Side-chain swaps in a nanobody against a LuxR-related regulator

The target is a LuxR C-terminal-related transcriptional regulator from Pseudomonadota, possibly just one domain of the full protein.

Target sequence: LKGRQLGADDYVTKPIDFDVLGTIIAARLAHVARTDVWVRDVQLNDREVETLTWVARGKTSVEIAQILALSKRTVDFHIDNAREKLGVSTRTEAAIKAVTGRLIDP

Starting nanobody (VHH): QVQLQESGGGLVQPGGSLRLSCAASGSTSSIIVMGWYRQVPGKERELVATITSGGRIRFADSARGRFTISRGNAKNTVYLQMNNLKPEDTAVYYCWSLYNDGGDSETWGQGTQVTVSS

Backbone model:
Amino acid sequence: LKGRQLGADDYVTKPIDFDVLGTIIAARLAHVARTDVWVRDVQLNDREVETLTWVARGKTSVEIAQILALSKRTVDFHIDNAREKLGVSTRTEAAIKAVTGRLIDP
Amino acid sequence: QVQLQESGGGLVQPGGSLRLSCAASGSTSSIIVMGWYRQVPGKERELVATITSGGRIRFADSARGRFTISRGNAKNTVYLQMNNLKPEDTAVYYCWSLYNDGGDSETWGQGTQVTVSS
Repeated sequence: LKGRQLGADDYVTKPIDFDVLGTIIAARLAHVARTDVWVRDVQLNDREVETLTWVARGKTSVEIAQILALSKRTVDFHIDNAREKLGVSTRTEAAIKAVTGRLIDP
Repeated sequence: QVQLQESGGGLVQPGGSLRLSCAASGSTSSIIVMGWYRQVPGKERELVATITSGGRIRFADSARGRFTISRGNAKNTVYLQMNNLKPEDTAVYYCWSLYNDGGDSETWGQGTQVTVSS
């Protein structure tokens, strides 16, 4: 299965289209059964799961901060920490990998 | 419930070095991450570097390769070693921490001026 490449939202700062993200996630779920094992070594804490779930739902860091009553800085910290734990370069990749690895359920 | 005290700022020539210190007091066992932001007048505070209680380090691109961040032996003090300083590093440097007090709370130090000028 060849994956689709989502845009580089950290570089261009465009909002993620949730319908597009949802389509990419669905395609990735079909792939998950073969790659499930290697993501099991990644442990996200509750805040990382919570913030990354909202990323997968297409929310910006400002919106997530309002939803969770945190500062944008705190939200960005949790997303970046999750991204590094998942070994990926962008928050979009982190959201996709977390869904396909069943670390979050948007 | 966590207080932060910075020290170590000052005036330095281009190419020089400074070491900033930030000491935390209060509920220090609840600290999730400590680090440094900087602010040039008229601009937002921007990340420089952070270190988590577990030792994970993050740098802004502008700091990578020139700055290092570390914790002291008691783990309540964080140091920012700044080498090869440039005029564009001139800013007020703020210590920042995120800590758990039933939710995520953040706290700031009062800031220390770093000026890089020939």

The site is mostly helical, comprising target residues R47, R73, T74, F77, H78, D80, N81, R83, E84 and K85, with L70 and S71 in a loop. Residues are numbered sequentially along each chain, not by an antibody scheme. All structures and binding outcomes here are computed, not measured. Each trial is compared with the parent sequence, the best design up to that point.

1. What happens with R58Y and D104F together? In the binder's CDR2, R58 lies against target D80 and forms a salt bridge with E84, close to the like-charged R83. In CDR3, D104 pairs with target R47, hydrogen-bonds to H78 and touches T74. Prediction: binding is much weaker, and no reliable pose emerges. Trading two charged partners for aromatic rings may be too costly, though neither swap can be blamed alone.

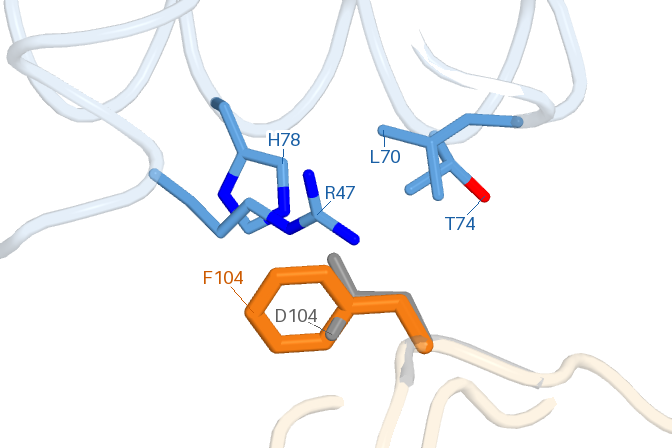
D104F overlaid on the parent's pose near target R47, L70, T74 and H78, with the old side chain gray, the new one orange and target residues blue. Dashes in these pictures mark polar contacts in a single prediction; the text follows the consensus of the predictions, so the two can differ.

2. How do I57T and S105R fare? Binder I57, in CDR2, only grazes target E84, and S105, in CDR3, has no lasting contact. Prediction: affinity is essentially unchanged, so the parent stays. Neither new side chain engages the target consistently, which suggests that both positions are peripheral.

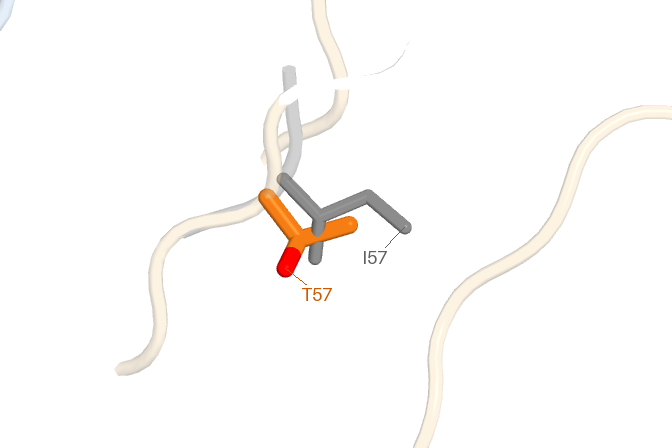
I57T, with no target residue near enough to draw.

3. What does D104I do by itself? It replaces the binder aspartate that meets target R47, T74 and H78. Prediction: the variant scores far below the parent, with no dependable pose. Isoleucine can form neither the salt bridge nor the side-chain hydrogen bond, so this positive, polar patch probably needs a complementary partner.

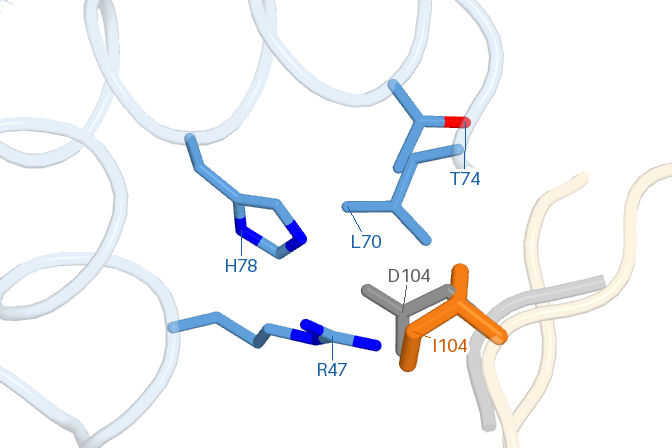
D104I overlaid on the parent's pose, beside target R47, L70, T74 and H78.

4. What follows from R58Q with L98V? Binder R58 contacts target D80 and E84, while L98, in CDR3, rests against T74 and F77. Prediction: affinity is lower, and the binder's placement is uncertain. Glutamine gives up a salt bridge and valine has less reach than leucine; either could be responsible.

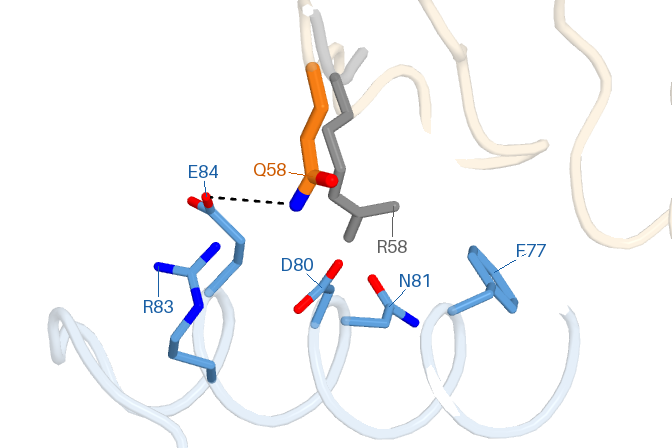
R58Q among target F77, D80, N81, R83 and E84.

5. What is the effect of V33Y and G103V? Binder V33, in CDR1, sits against target F77, and G103, in CDR3, brushes R47. Prediction: the effect is strongly negative, leaving no trustworthy pose. Tyrosine may crowd F77, or valine may restrict a loop shape that glycine allows.

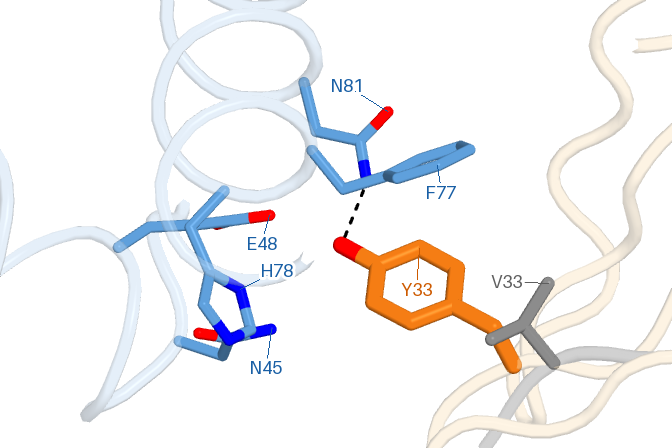
V33Y with target N45, E48, F77, H78 and N81.

6. What about V33G with I57T? Again, binder V33 leans on target F77 and I57 just reaches E84. Prediction: binding is stronger, and this variant becomes the parent sequence. G33 only skims F77 and T57 still grazes E84, but binder W96, in CDR3, now meets the F77 ring. Removing the valine may let that ring settle against the tryptophan. The neutral result of trial 2, which included I57T, points toward V33G as the cause without proving it.

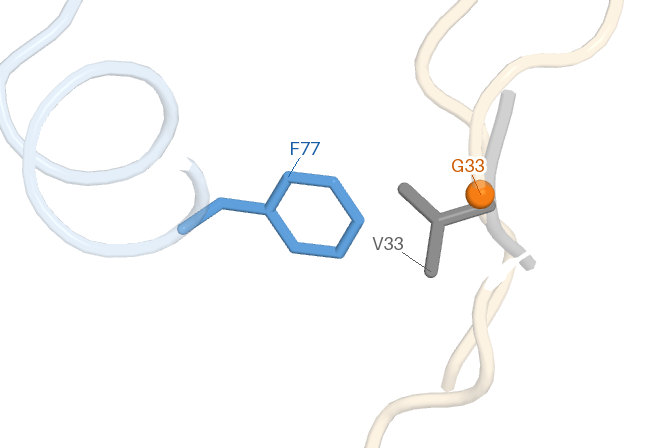
V33G beside target F77.

7. Where does R58N lead? In the current parent, binder R58 lies against target D80 and forms its salt bridge there, still close to the positive R83. Prediction: the swap is expected to enhance affinity, and it is carried forward. N58 keeps touching D80 and hydrogen-bonds to both D80 and R83. A short, neutral amide can donate to the acid and accept from the arginine, which plausibly suits this mixed-charge patch. Removing charge may not be enough, since tyrosine and glutamine fared poorly here, albeit alongside other swaps.

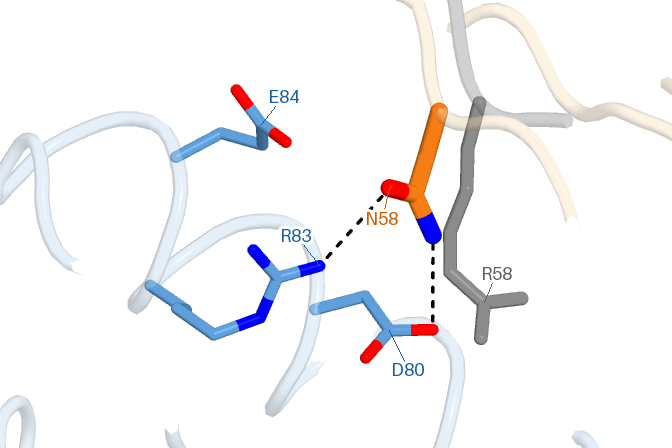
R58N with target D80, R83 and E84.

8. What does E106W bring? Binder E106, in CDR3, hydrogen-bonds to target S71 and lies along R73, forming a salt bridge with it. Prediction: affinity is much lower, and no convincing pose is found. Tryptophan can stack on arginine, but here that apparently cannot replace a carboxylate serving two polar partners.

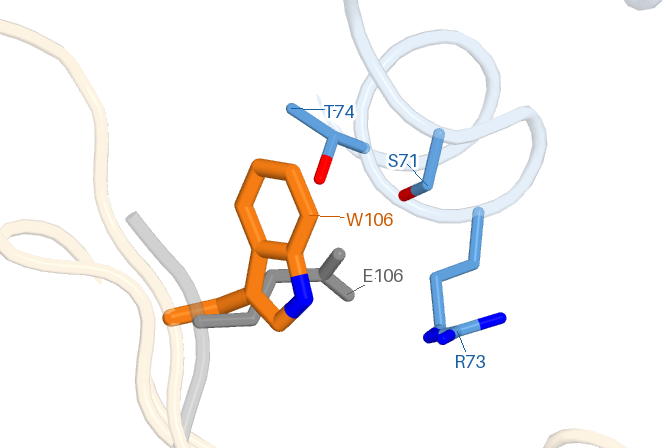
E106W overlaid on the parent's pose, near target S71, R73 and T74.

9. Does I32V make a difference? Binder I32, in CDR1, touches target F77 only lightly in this parent. Prediction: the variant scores level with the parent and is not kept. Valine makes the same faint contact, so the missing carbon probably contributes little.

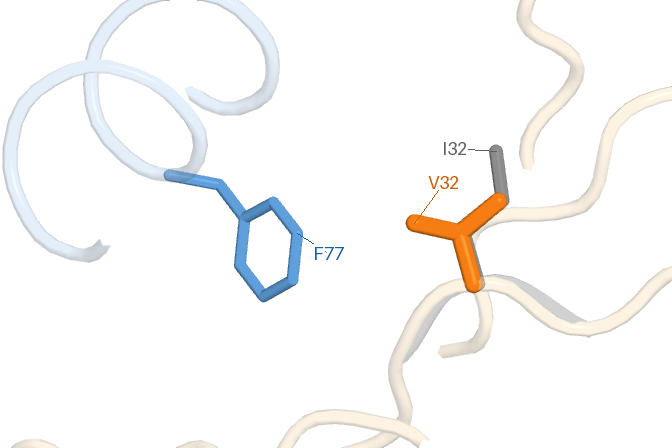
I32V next to target F77.

10. How is T50F received? Binder T50, in CDR2, rests against target F77. Prediction: the swap is expected to reduce affinity sharply. F50 touches both F77 and D80, but binder N58 loses its hydrogen bond to target R83. The ring probably takes up room that the neighboring polar contacts need, so touching more of the target is not automatically an advantage.

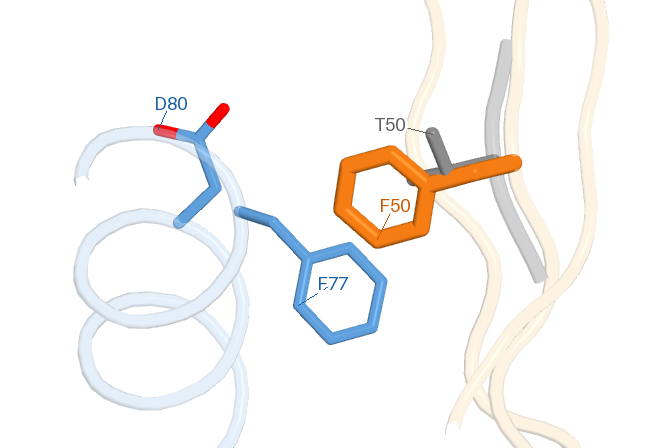
T50F with target F77 and D80.

11. And if I32Q accompanies T50F? Binder I32 grazes target F77, and T50 sits against the same ring. Prediction: the pair scores below the parent. Q32 brushes F77 and H78, and F50 again reaches F77 and D80, while binder N58 loses its packing against D80 and its bond to R83. The drop is smaller than with T50F alone, so glutamine may compensate in part, although its faint contacts hardly explain how.

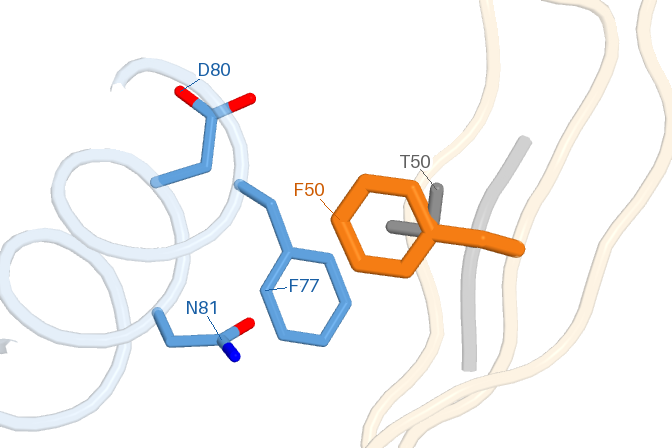
T50F, in the double variant, near target F77, D80 and N81.

12. What comes of T50M with E106D? Binder T50 contacts target F77, and E106 engages S71 and R73. Prediction: binding is far weaker. M50 still meets F77, but binder N58 again loses its packing on D80 and its bond to R83. D106 keeps the R73 salt bridge without the packing or the S71 hydrogen bond. Both extra bulk at 50 and shorter reach at 106 may contribute.

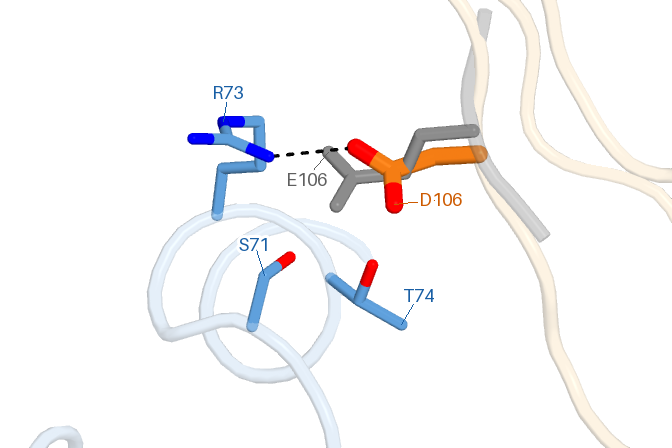
E106D beside target S71, R73 and T74.

13. How do R56T and D104S compare with the parent? Binder R56, in CDR2, now lies against target K85. D104 touches R47, L70 and T74, with its salt bridge to R47 and hydrogen bond to H78. Prediction: the effect is negative. T56 meets E84 and binder T52 gains contact with N81, but S104 only skims its neighbors, and binder E106 no longer packs along R73. Losing the aspartate's polar bonds is the likely cost, consistent with trial 3.

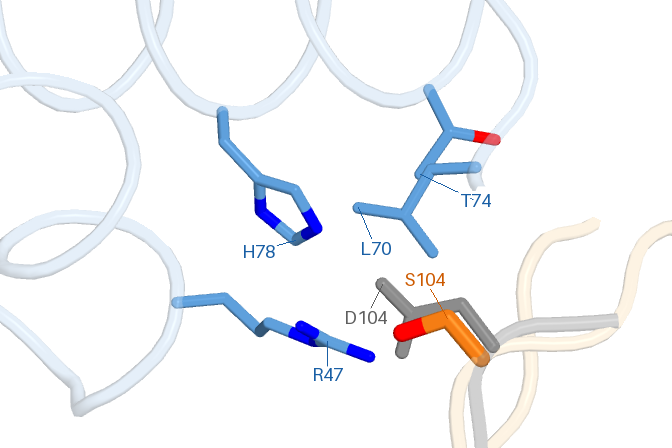
D104S with target R47, L70, T74 and H78.

14. What do N58D and L98Y do? Binder N58 hydrogen-bonds to target D80 and R83, and L98 rests on T74 and F77. Prediction: the variant scores far below the parent, without a reliable pose. Aspartate would bring negative charge near D80 and E84, and tyrosine may overfill the leucine's space. The pair cannot separate these explanations.

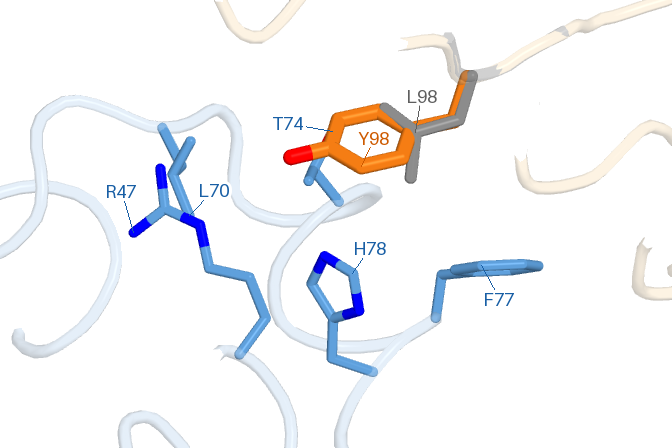
L98Y overlaid on the parent's pose, among target R47, L70, T74, F77 and H78.

15. Does T57M change anything? Binder T57 makes only glancing contact with target E84. Prediction: affinity is about the same, and threonine stays. M57 is just as marginal, again suggesting a tolerant position. Binder N58 loses its hydrogen bond to D80 with no evident penalty, so not every modelled bond is decisive.

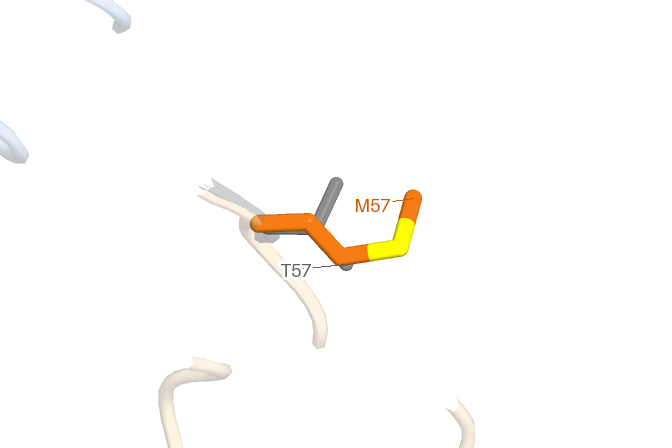
T57M, with no target residue close enough to show.

16. What results from R56T with S105K? Binder R56 lies against target K85, and S105 has no persistent contact. Prediction: affinity is much higher, and both swaps are kept. T56 nestles against N81 and E84. Binder T52 gains contact with N81, N58 reaches E84, and framework R64 forms a salt bridge with E84, although E106 loses its packing along R73. Removing a long, positive side chain beside K85 may let CDR2 sit closer. That benefit could have been masked by D104S in trial 13. K105 makes no steady contact, but neither swap is tested alone, so the credit stays with the pair.

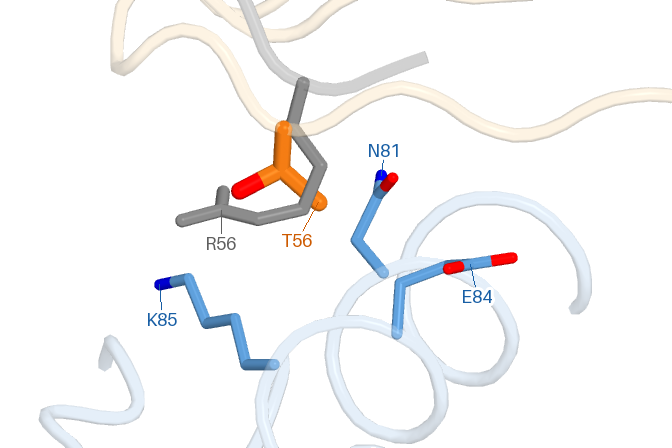
R56T with target N81, E84 and K85.

The best design overall is that of trial 16, carrying V33G, R56T, I57T, R58N and S105K. Its predicted binding is far stronger than that of the starting nanobody, and its interface is modelled with confidence.

Final sequence: QVQLQESGGGLVQPGGSLRLSCAASGSTSSIIGMGWYRQVPGKERELVATITSGGTTNFADSARGRFTISRGNAKNTVYLQMNNLKPEDTAVYYCWSLYNDGGDKETWGQGTQVTVSS

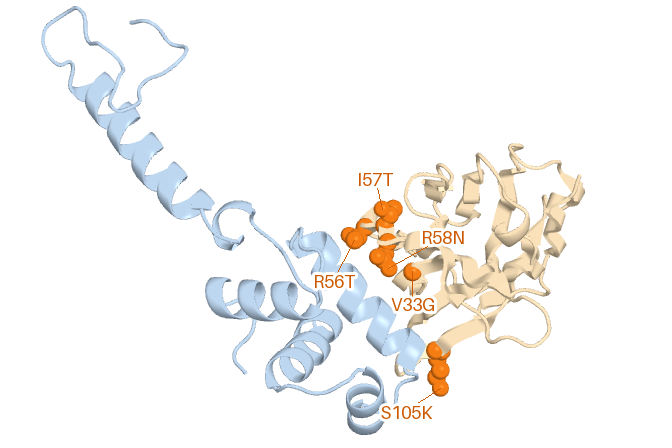
The final complex, with the target pale blue, the binder pale orange and side chains that differ from the start as orange spheres.

What does this target want from a binder? Around target F77, the predictions favor close packing from binder I32, T50, T52, W96 and L98, with glycine at 33. They disfavor enlarging position 50, and variants with tyrosine at 33 or 98 also do badly, though in combination with other swaps.

On the target's positive side, the predictions favor two acids in CDR3: D104 for R47 and H78, and E106, long enough to reach both S71 and R73. Binder Y37, W96 and W108 add aromatic packing against R73. Every variant that replaces either acid is predicted to bind more weakly.

Along target D80, N81, R83 and E84, the predictions favor short, neutral, polar side chains, N58 and probably T56, in place of arginines, with binder R64 supplying a salt bridge to E84. Position 57 appears tolerant, and 32 accepts valine. The main things to avoid are losing the two acids and adding bulk around F77.